User: The target is a chlorophyllide reductase from Hyphomicrobiales: MPFFHRKTALAIVGAAATLMQPFAATALPSTAKGQISVGQVMEMIEKADSSPTARQTLVAYVAGVGEAAGVMVDTIGNGGSRIVSCKNAFRLDTGSVRAALKTGAPRQSTWSETPATPLIVADMVKRAGCRIKN

The starting binder is a nanobody: QVQLVESGGGLVQAGGSLRLSCAASGSSFSLYSMGWYRQAPGKQREVVATSTKDGRTNYADSVKGRFTISRDNDKNTVDLQMNNLKPEDTADYYCRALRELSPYVSLLYWGQGTQVTVSS

This is the structural model for those sequences.
């Protein structure tokens, strides 16, 4: 007579469900096209002090954007002309990111549908002092 | 999110002293570089004094020898003792918290400010 086996199986299933809290740097949605939204980045910034997941995601996102921008600048320059030059490394602080996003999306009601990356890249390029030579 | 609240501003006569205090909420205060900045009407915000997380301090030339920054990681406060105040020290004073997460990303927070007016 299998005493208590059914109860043990239910407990195992329940515990597994509660332990599977996946990566949750932000609860807010991406844009309808799947782009990282202003809402998502603003939430990551708000949580970055207290949430290791939000911090790690924010760091990875900003580093990825900056490194990709740097690769593109170097690739254009390797074509035999130095078309683009920058005075500083690509770098952001949450103050400059917050300001750039609020400038490009001043109404919070639009944040879930506004892509963040174009606004952040524009700010990075400006702050890096990039110039186009002819 | 870190919140910074300044206090201790007010009206003082030239030659006098004030002590500004900044109370920080949030986690991990000891990981932040703290600073005091000021902005006079019509001017850009400028650094006054900073205290790194490892205890190094730096001062603007205009305040060296007169102002002292100190921090208390147990109370989550950073203070600015201002002595021998001059009319040109009149400004809004802001607390700033900075934490470098990587070479590419910093957390940056500002307080709302406290007014200091130095009468001649």
């Amino acid at each position: 007579m299998p005493f208590f086996h059914r109860k043990t199986a239910l407990a195992i299933v329940g515990a597994a469900a509660t332990l599977m809290q996946p990566f949750a740097a932000t609860a807010l949605p991406s844009t309808a096209k799947g782009q990282i939204s202003v809402g998502q980045v603003m939430e990551m910034i708000e949580k970055a002090d207290s949430s290791p997941t939000a911090r790690q995601t924010l760091v990875a996102y900003v580093a990825g954007v900056g490194e990709a921008a740097g690769v593109m600048v170097d690739t254009i320059g390797n074509g035999g002309s130095r078309i683009v030059s920058c005075k500083n490394a690509f770098r952001l602080d949450t103050g400059s990111v917050r300001a750039a996003l609020k400038t490009g999306a001043p109404r919070q009601s639009t944040w879930s549908e506004t892509p963040a990356t174009p606004l952040i890249v524009a700010d990075m390029v400006k702050r890096a002092g990039c110039r186009i030579k002819n | 999110q870190v919140q910074l609240v300044e206090s201790g501003g007010g009206l003082v006569q030239a030659g006098g002293s004030l002590r500004l205090s900044c109370a920080a909420s949030g986690s991990s205060f000891s990981l932040y570089s703290m600073g005091w900045y000021r902005q006079a009407p019509g001017k850009q915000r400028e650094v006054v004094a900073t205290s790194t997380k490892d205890g190094r301090t730096n001062y603007a030339d205009s305040v060296k020898g007169r102002f002292t920054i100190s921090r208390d990681n147990d109370k989550n406060t950073v203070d600015l003792q201002m002595n021998n105040l001059k009319p040109e020290d009149t400004a809004d004073y802001y607390c700033r918290a900075l934490r470098e997460l990587s070479p590419y990303v910093s957390l940056l927070y500002w307080g709302q400010g406290t007014q200091v007016t130095v009468s001649s």

How does it sit?

Advisor: Every structure and outcome here is a computational prediction, with no assay behind it. Numbering runs sequentially along each chain, not by an antibody scheme.

The binder's CDR3 makes most of the contacts. Its Leu101 and Val105 rest on a target helix bearing Arg55, Leu58, Val59 and Val62, with its Arg99 near that Arg55. The backbones of its Tyr104, Ser106 and Leu108 hydrogen-bond to the target's Leu92 and Thr94, and its Leu107 lies against target Ala48. Binder Val2 and the CDR1 residues Ser27 and Tyr32 gather around target Asp49.

User: What is the impact of methionine in place of the binder's Gly26, with leucine in place of Val105?

Advisor: Predicted binding strength increases greatly, and this mutant becomes the current lead. Leu105 keeps valine's contacts with target Leu58, Val59 and Val62 and also reaches Leu92 and Asp93, plausibly filling a hydrophobic pocket better. Met26, like the glycine, only grazes target Asp49. Elsewhere, binder Ser102 gains a backbone hydrogen bond to target Arg91, while binder Gln1 loses one to target Glu46. The contacts point to leucine, but this pair cannot separate the two substitutions.

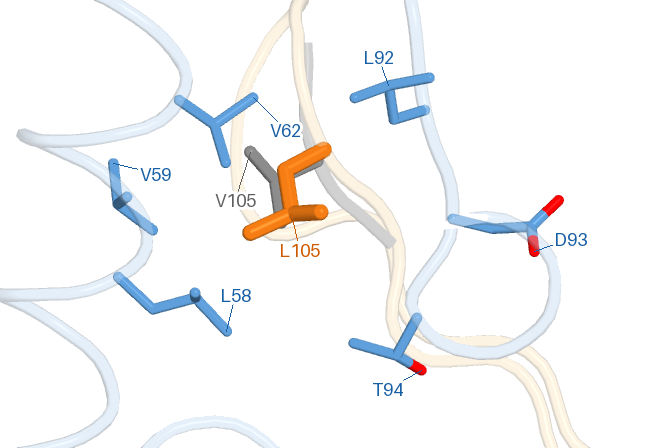
Leucine in place of Val105 among Leu58, Val59, Val62 and Leu92, with the old side chain gray, the new one orange and target residues blue. The close-ups each come from a single predicted structure, whose polar contacts are dashed; the text counts only contacts that most of the models share.

User: With lysine in place of Ser106, is binding tightened or loosened?

Advisor: Loosened, by the look of the prediction, so serine stays. The backbone bonds to target Leu92 and Thr94 survive, and lysine leans on target Asp93. However, target Arg91 loses its hydrogen bonds to the lead's Ser106 and Ser102 and its salt bridge with the lead's Glu100. A long, positive side chain may unsettle that arginine.

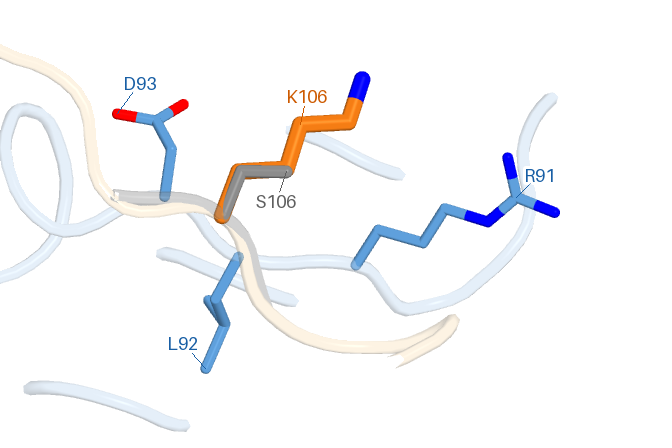
Lysine in place of Ser106, beside target Arg91, Leu92 and Asp93.

User: Is binding lost with valine in place of Ser27 and lysine in place of Leu107?

Advisor: Yes, predicted binding declines steeply, and neither substitution is kept. The mutant has no reliable pose to read contacts from. Valine lacks the hydroxyl that Ser27 offers target Asp49, and lysine puts a charge where Leu107 meets the nonpolar target Ala48. Either could be responsible.

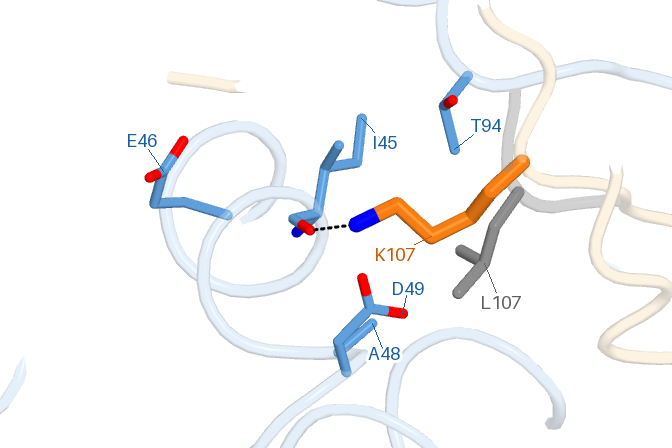
Lysine in place of Leu107, with target Ile45, Ala48, Asp49 and Thr94.

User: Would you expect arginine in place of Leu105 to destabilise the complex?

Advisor: Yes, the complex is likely to be severely destabilised, so leucine stays. No dependable binding mode emerges. Leucine nestles among target Leu58, Val59, Val62 and Leu92, and burying a large, charged group among those hydrocarbon side chains is probably too costly.

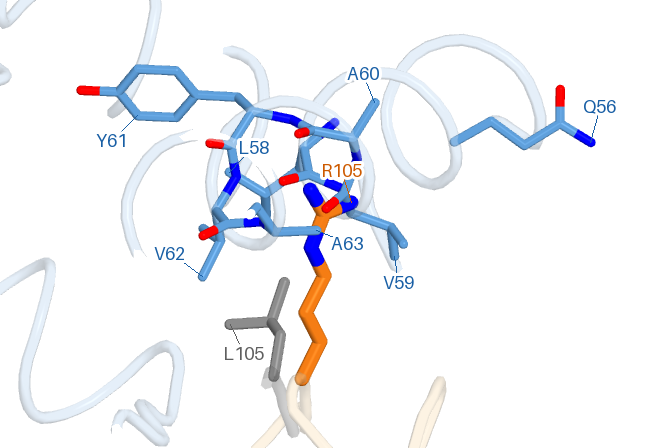
Arginine in place of Leu105, overlaid on the earlier design's pose near target Leu58, Val59 and Val62.

User: Does tryptophan in place of Tyr109 make a better binder than the current lead?

Advisor: No, they are predicted to be on par, and tyrosine is retained. It only brushes target Ile45 and Asp49, whereas tryptophan rests against Glu46. The position seems peripheral enough that the extra contact matters little.

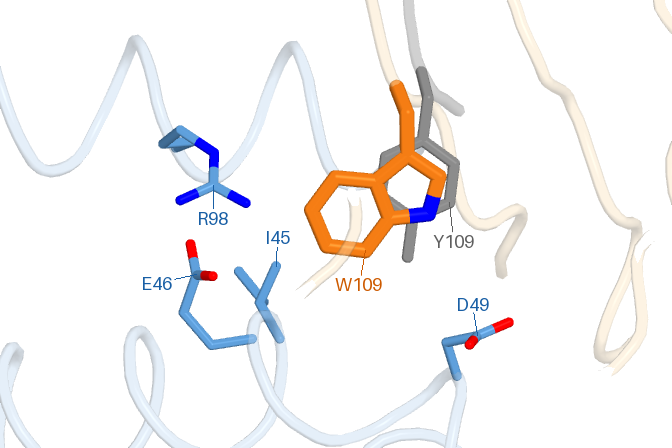
Tryptophan in place of Tyr109, near target Ile45, Glu46 and Asp49.

User: Judge isoleucine in place of Leu105: does binding drop?

Advisor: No, predicted binding climbs, making this the current lead. Both isomers touch target Leu58, Val59, Val62, Leu92 and Asp93. Next door, binder Tyr104 gains contacts with target Val62 and Phe90, although binder Ser102 and Ser106 give up hydrogen bonds to target Arg91. Isoleucine branches closer to the backbone, which may suit the pocket and help the neighbouring ring settle.

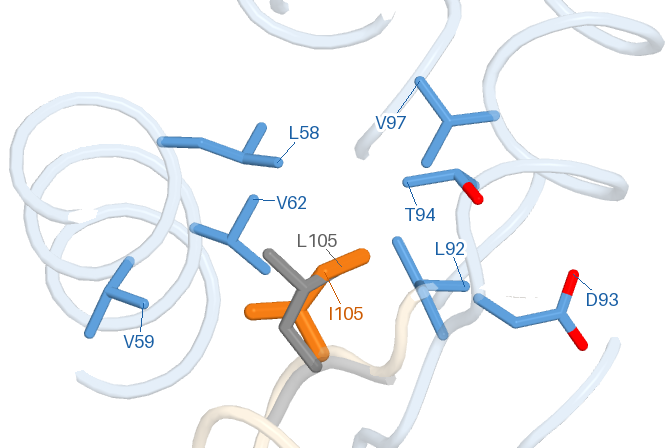
Isoleucine in place of Leu105, among target Leu58, Val59, Val62, Leu92 and Asp93.

User: What is the effect of leucine in place of Ser27 and glycine in place of Ser106?

Advisor: Computed binding strength decreases, so both serines stay. Leu27 keeps the backbone bond to target Asp49 and touches Ser50, but cannot make serine's side-chain bond. Gly106 still pairs with the backbone of target Leu92 and Thr94. The missing hydroxyl at 27 or added flexibility at 106 could explain the loss.

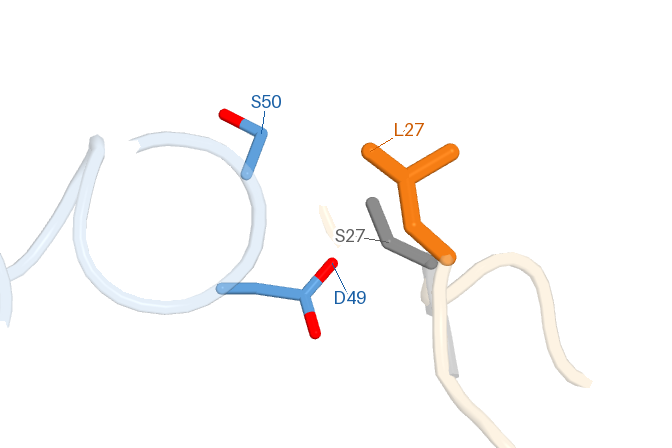
Leucine in place of Ser27, beside target Asp49 and Ser50.

User: Does valine in place of Ile105 tighten or loosen binding?

Advisor: It loosens it greatly in the model, so isoleucine stays. One carbon shorter, valine touches only target Val59 and Val62, losing Leu58, Leu92 and Asp93. Binder Tyr104 also loses contact with target Val62, Ala63 and Gly66. Since valine branches just as isoleucine does, reach appears to matter as well as shape.

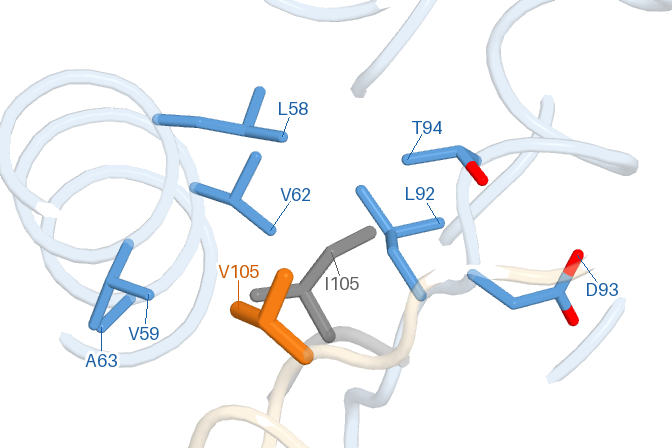
Valine in place of Ile105, with target Leu58, Val59, Val62 and Leu92.

User: Is binding lost with aspartate in place of Arg99 and tryptophan in place of Glu100?

Advisor: Yes, predicted binding declines sharply, with no trustworthy pose, and the lead is unchanged. Arg99 lies against target Arg55 despite their like charges, so aspartate might seem a natural partner. But it is much shorter, and tryptophan cannot form Glu100's salt bridge with target Arg91. Their separate effects are unknown.

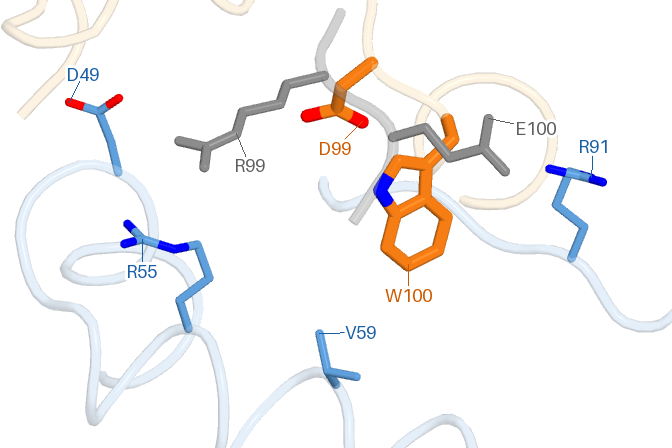
Aspartate in place of Arg99 and tryptophan in place of Glu100, overlaid on the earlier design's pose near target Arg55 and Arg91.

User: Would glutamate in place of Tyr104 and leucine in place of Ile105 destabilise the complex?

Advisor: Yes, it is likely destabilised, and neither is kept. Tyrosine's ring covers target Val62, Ala63, Gly66, Glu67 and Phe90. Glutamate retains only the backbone bond to target Leu92, and its charge seems ill suited to this largely nonpolar patch. Leu105 misses target Asp93, and leucine already trails isoleucine on its own, so glutamate's share is uncertain.

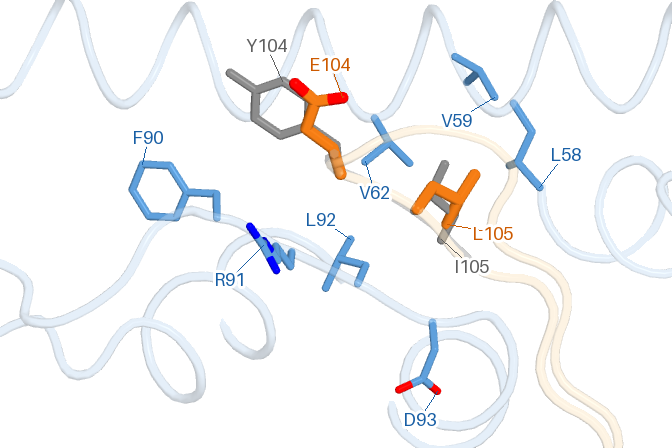
Glutamate in place of Tyr104 and leucine in place of Ile105, near target Val59, Val62, Phe90 and Leu92.

User: Do valine in place of Arg99 and histidine in place of Leu108 give a better binder?

Advisor: No, a far poorer one is predicted, so the lead stands. The model cannot place this mutant with confidence. Valine may be too short to reach target Arg55, while the more polar histidine may disturb Leu108's contact with target Asp93 and backbone bond to Thr94.

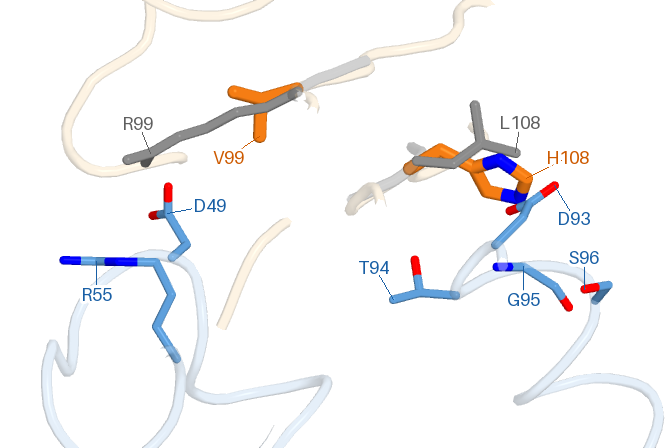
Valine in place of Arg99 and histidine in place of Leu108, with target Arg55, Asp93 and Thr94.

User: Judge lysine in place of Tyr32 with isoleucine in place of Tyr104: does binding drop?

Advisor: Yes, predicted binding drops heavily, and both tyrosines stay. Tyr32's hydrogen bond to target Asp49 disappears, and Lys32 sits near the like-charged target Arg91. Binder Val2 and Ser27 also let go of Asp49, although Leu107 now touches it. Ile104 holds target Val62, Ala63 and Leu92 but misses Gly66, Glu67 and Phe90. Both sites may contribute.

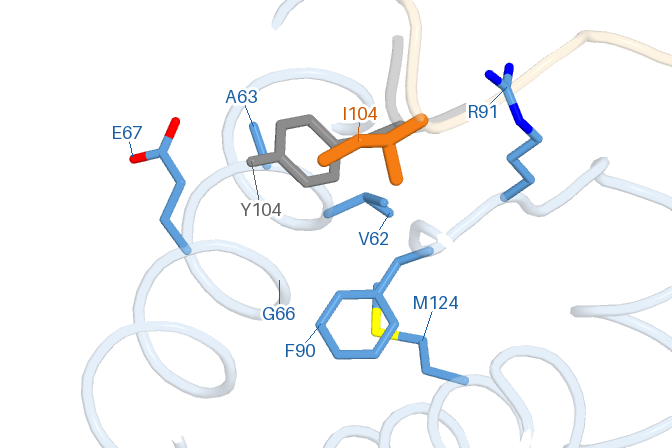
Isoleucine in place of Tyr104, with target Val62, Ala63, Gly66, Glu67 and Phe90.

User: What is the impact of isoleucine in place of Arg99 and tryptophan in place of Tyr104?

Advisor: Modelled binding strength decreases greatly, so neither carries forward. Unlike arginine, Ile99 makes no lasting contact with the target. Trp104 keeps tyrosine's contacts except target Val62, and binder Ile105 loses target Asp93. The larger ring may fit less well, or Arg99 may be needed, but the pair cannot show which.

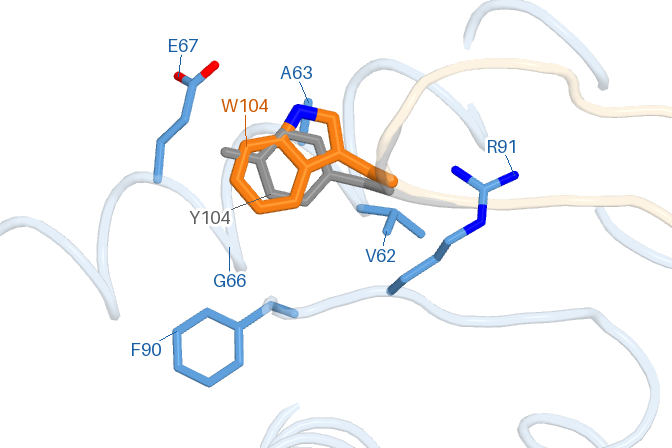
Tryptophan in place of Tyr104, with target Val62, Ala63, Gly66, Glu67 and Phe90.

User: With methionine in place of Ile105 and asparagine in place of Ser106, is binding tightened or loosened?

Advisor: Much loosened, going by the prediction, and the lead is unchanged. Met105 trades target Val59 for Thr94, and binder Tyr104 loses target Val62. Asn106 preserves both of serine's backbone bonds. Flexible, unbranched methionine may fit the pocket less snugly, though asparagine could share responsibility.

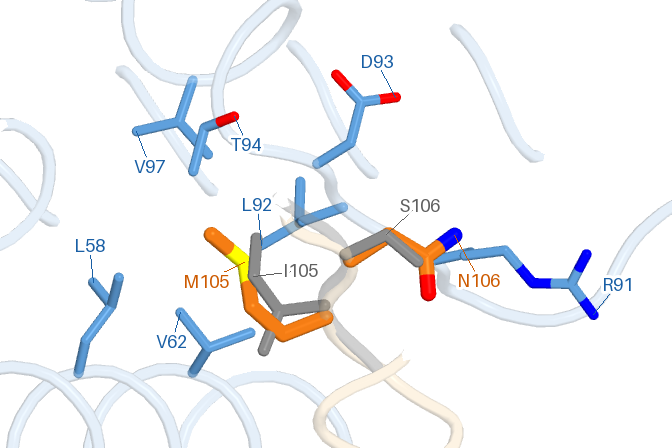
Methionine in place of Ile105 and asparagine in place of Ser106, near target Leu58, Val62, Leu92 and Thr94.

User: Is binding lost with glycine in place of Ser27 and phenylalanine in place of Leu108?

Advisor: Yes, computed binding declines steeply, and neither is adopted. Gly27 keeps the backbone bond to target Asp49 but loses the side-chain one. Phe108 meets target Asp93 and Thr94 as leucine does. The contacts alone do not explain so large a fall.

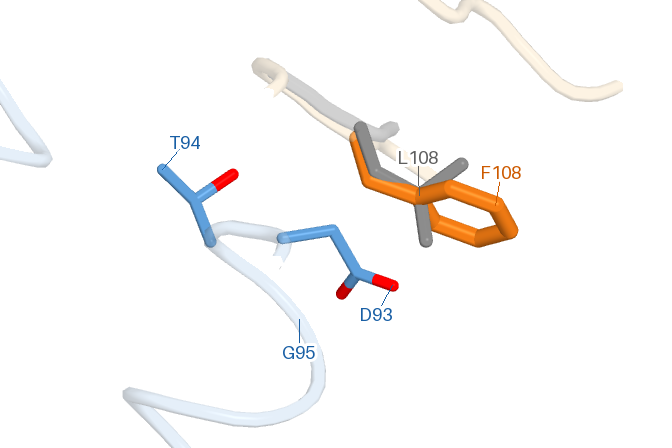
Phenylalanine in place of Leu108, beside target Asp93, Thr94 and Gly95.

User: Would you expect glycine in place of Met26 and phenylalanine in place of Tyr104 to destabilise the complex?

Advisor: Yes, it is likely destabilised, so the lead stays. Position 26 merely skims target Asp49 either way. Phe104 keeps target Ala63, Gly66 and the backbone bond to Leu92, but loses Val62, Glu67 and Phe90. Tyrosine's hydroxyl may help seat the ring, though an indirect role for Met26 remains possible.

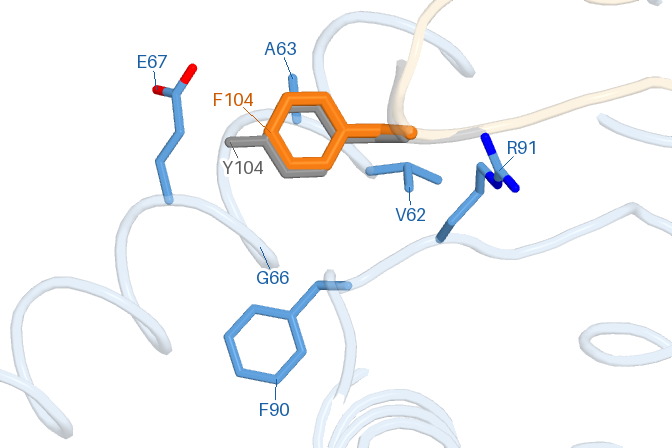
Phenylalanine in place of Tyr104, with target Val62, Ala63, Gly66, Glu67 and Phe90.

User: Which design is best overall, and what does this target want?

Advisor: The best has methionine in place of Gly26 and isoleucine in place of Val105: QVQLVESGGGLVQAGGSLRLSCAASMSSFSLYSMGWYRQAPGKQREVVATSTKDGRTNYADSVKGRFTISRDNDKNTVDLQMNNLKPEDTADYYCRALRELSPYISLLYWGQGTQVTVSS

Its interface is confidently modelled, and it is predicted to bind far better than the start.

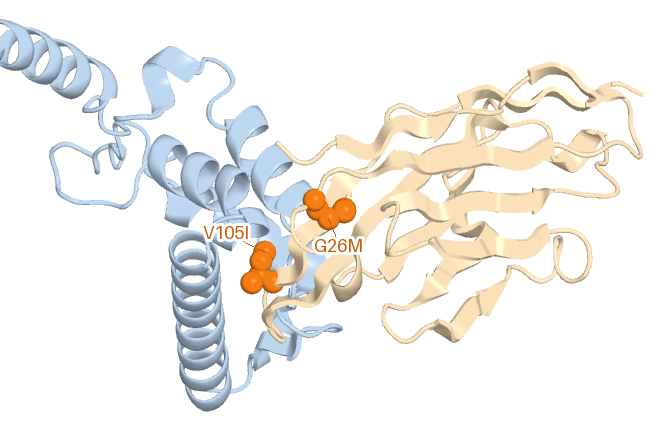
The final complex, with the target pale blue, the binder pale orange and side chains that differ from the start as orange spheres.

Most clearly, the predictions favor a branched, hydrophobic side chain at binder position 105, long enough to bridge target Leu58, Val59, Val62 and Leu92. Isoleucine does best, followed by leucine. Around it, they favor the CDR3 backbone pairing with target Leu92 and Thr94, with serine at 106.

Other preferences come from paired substitutions and are less certain. They point to the binder's Tyr104 across the target patch from Val62 to Phe90, its Ser27 and Tyr32 donating hydrogen bonds to target Asp49, its Glu100 facing target Arg91, its Arg99 against target Arg55, and leucines at 107 and 108. Met26's contribution is unresolved, and position 109 tolerates either tyrosine or tryptophan.

The predictions argue against valine or arginine at 105, lysine at 106 and, more tentatively, giving up the hydroxyls around target Asp49 or replacing Arg99 merely because it sits near a like charge.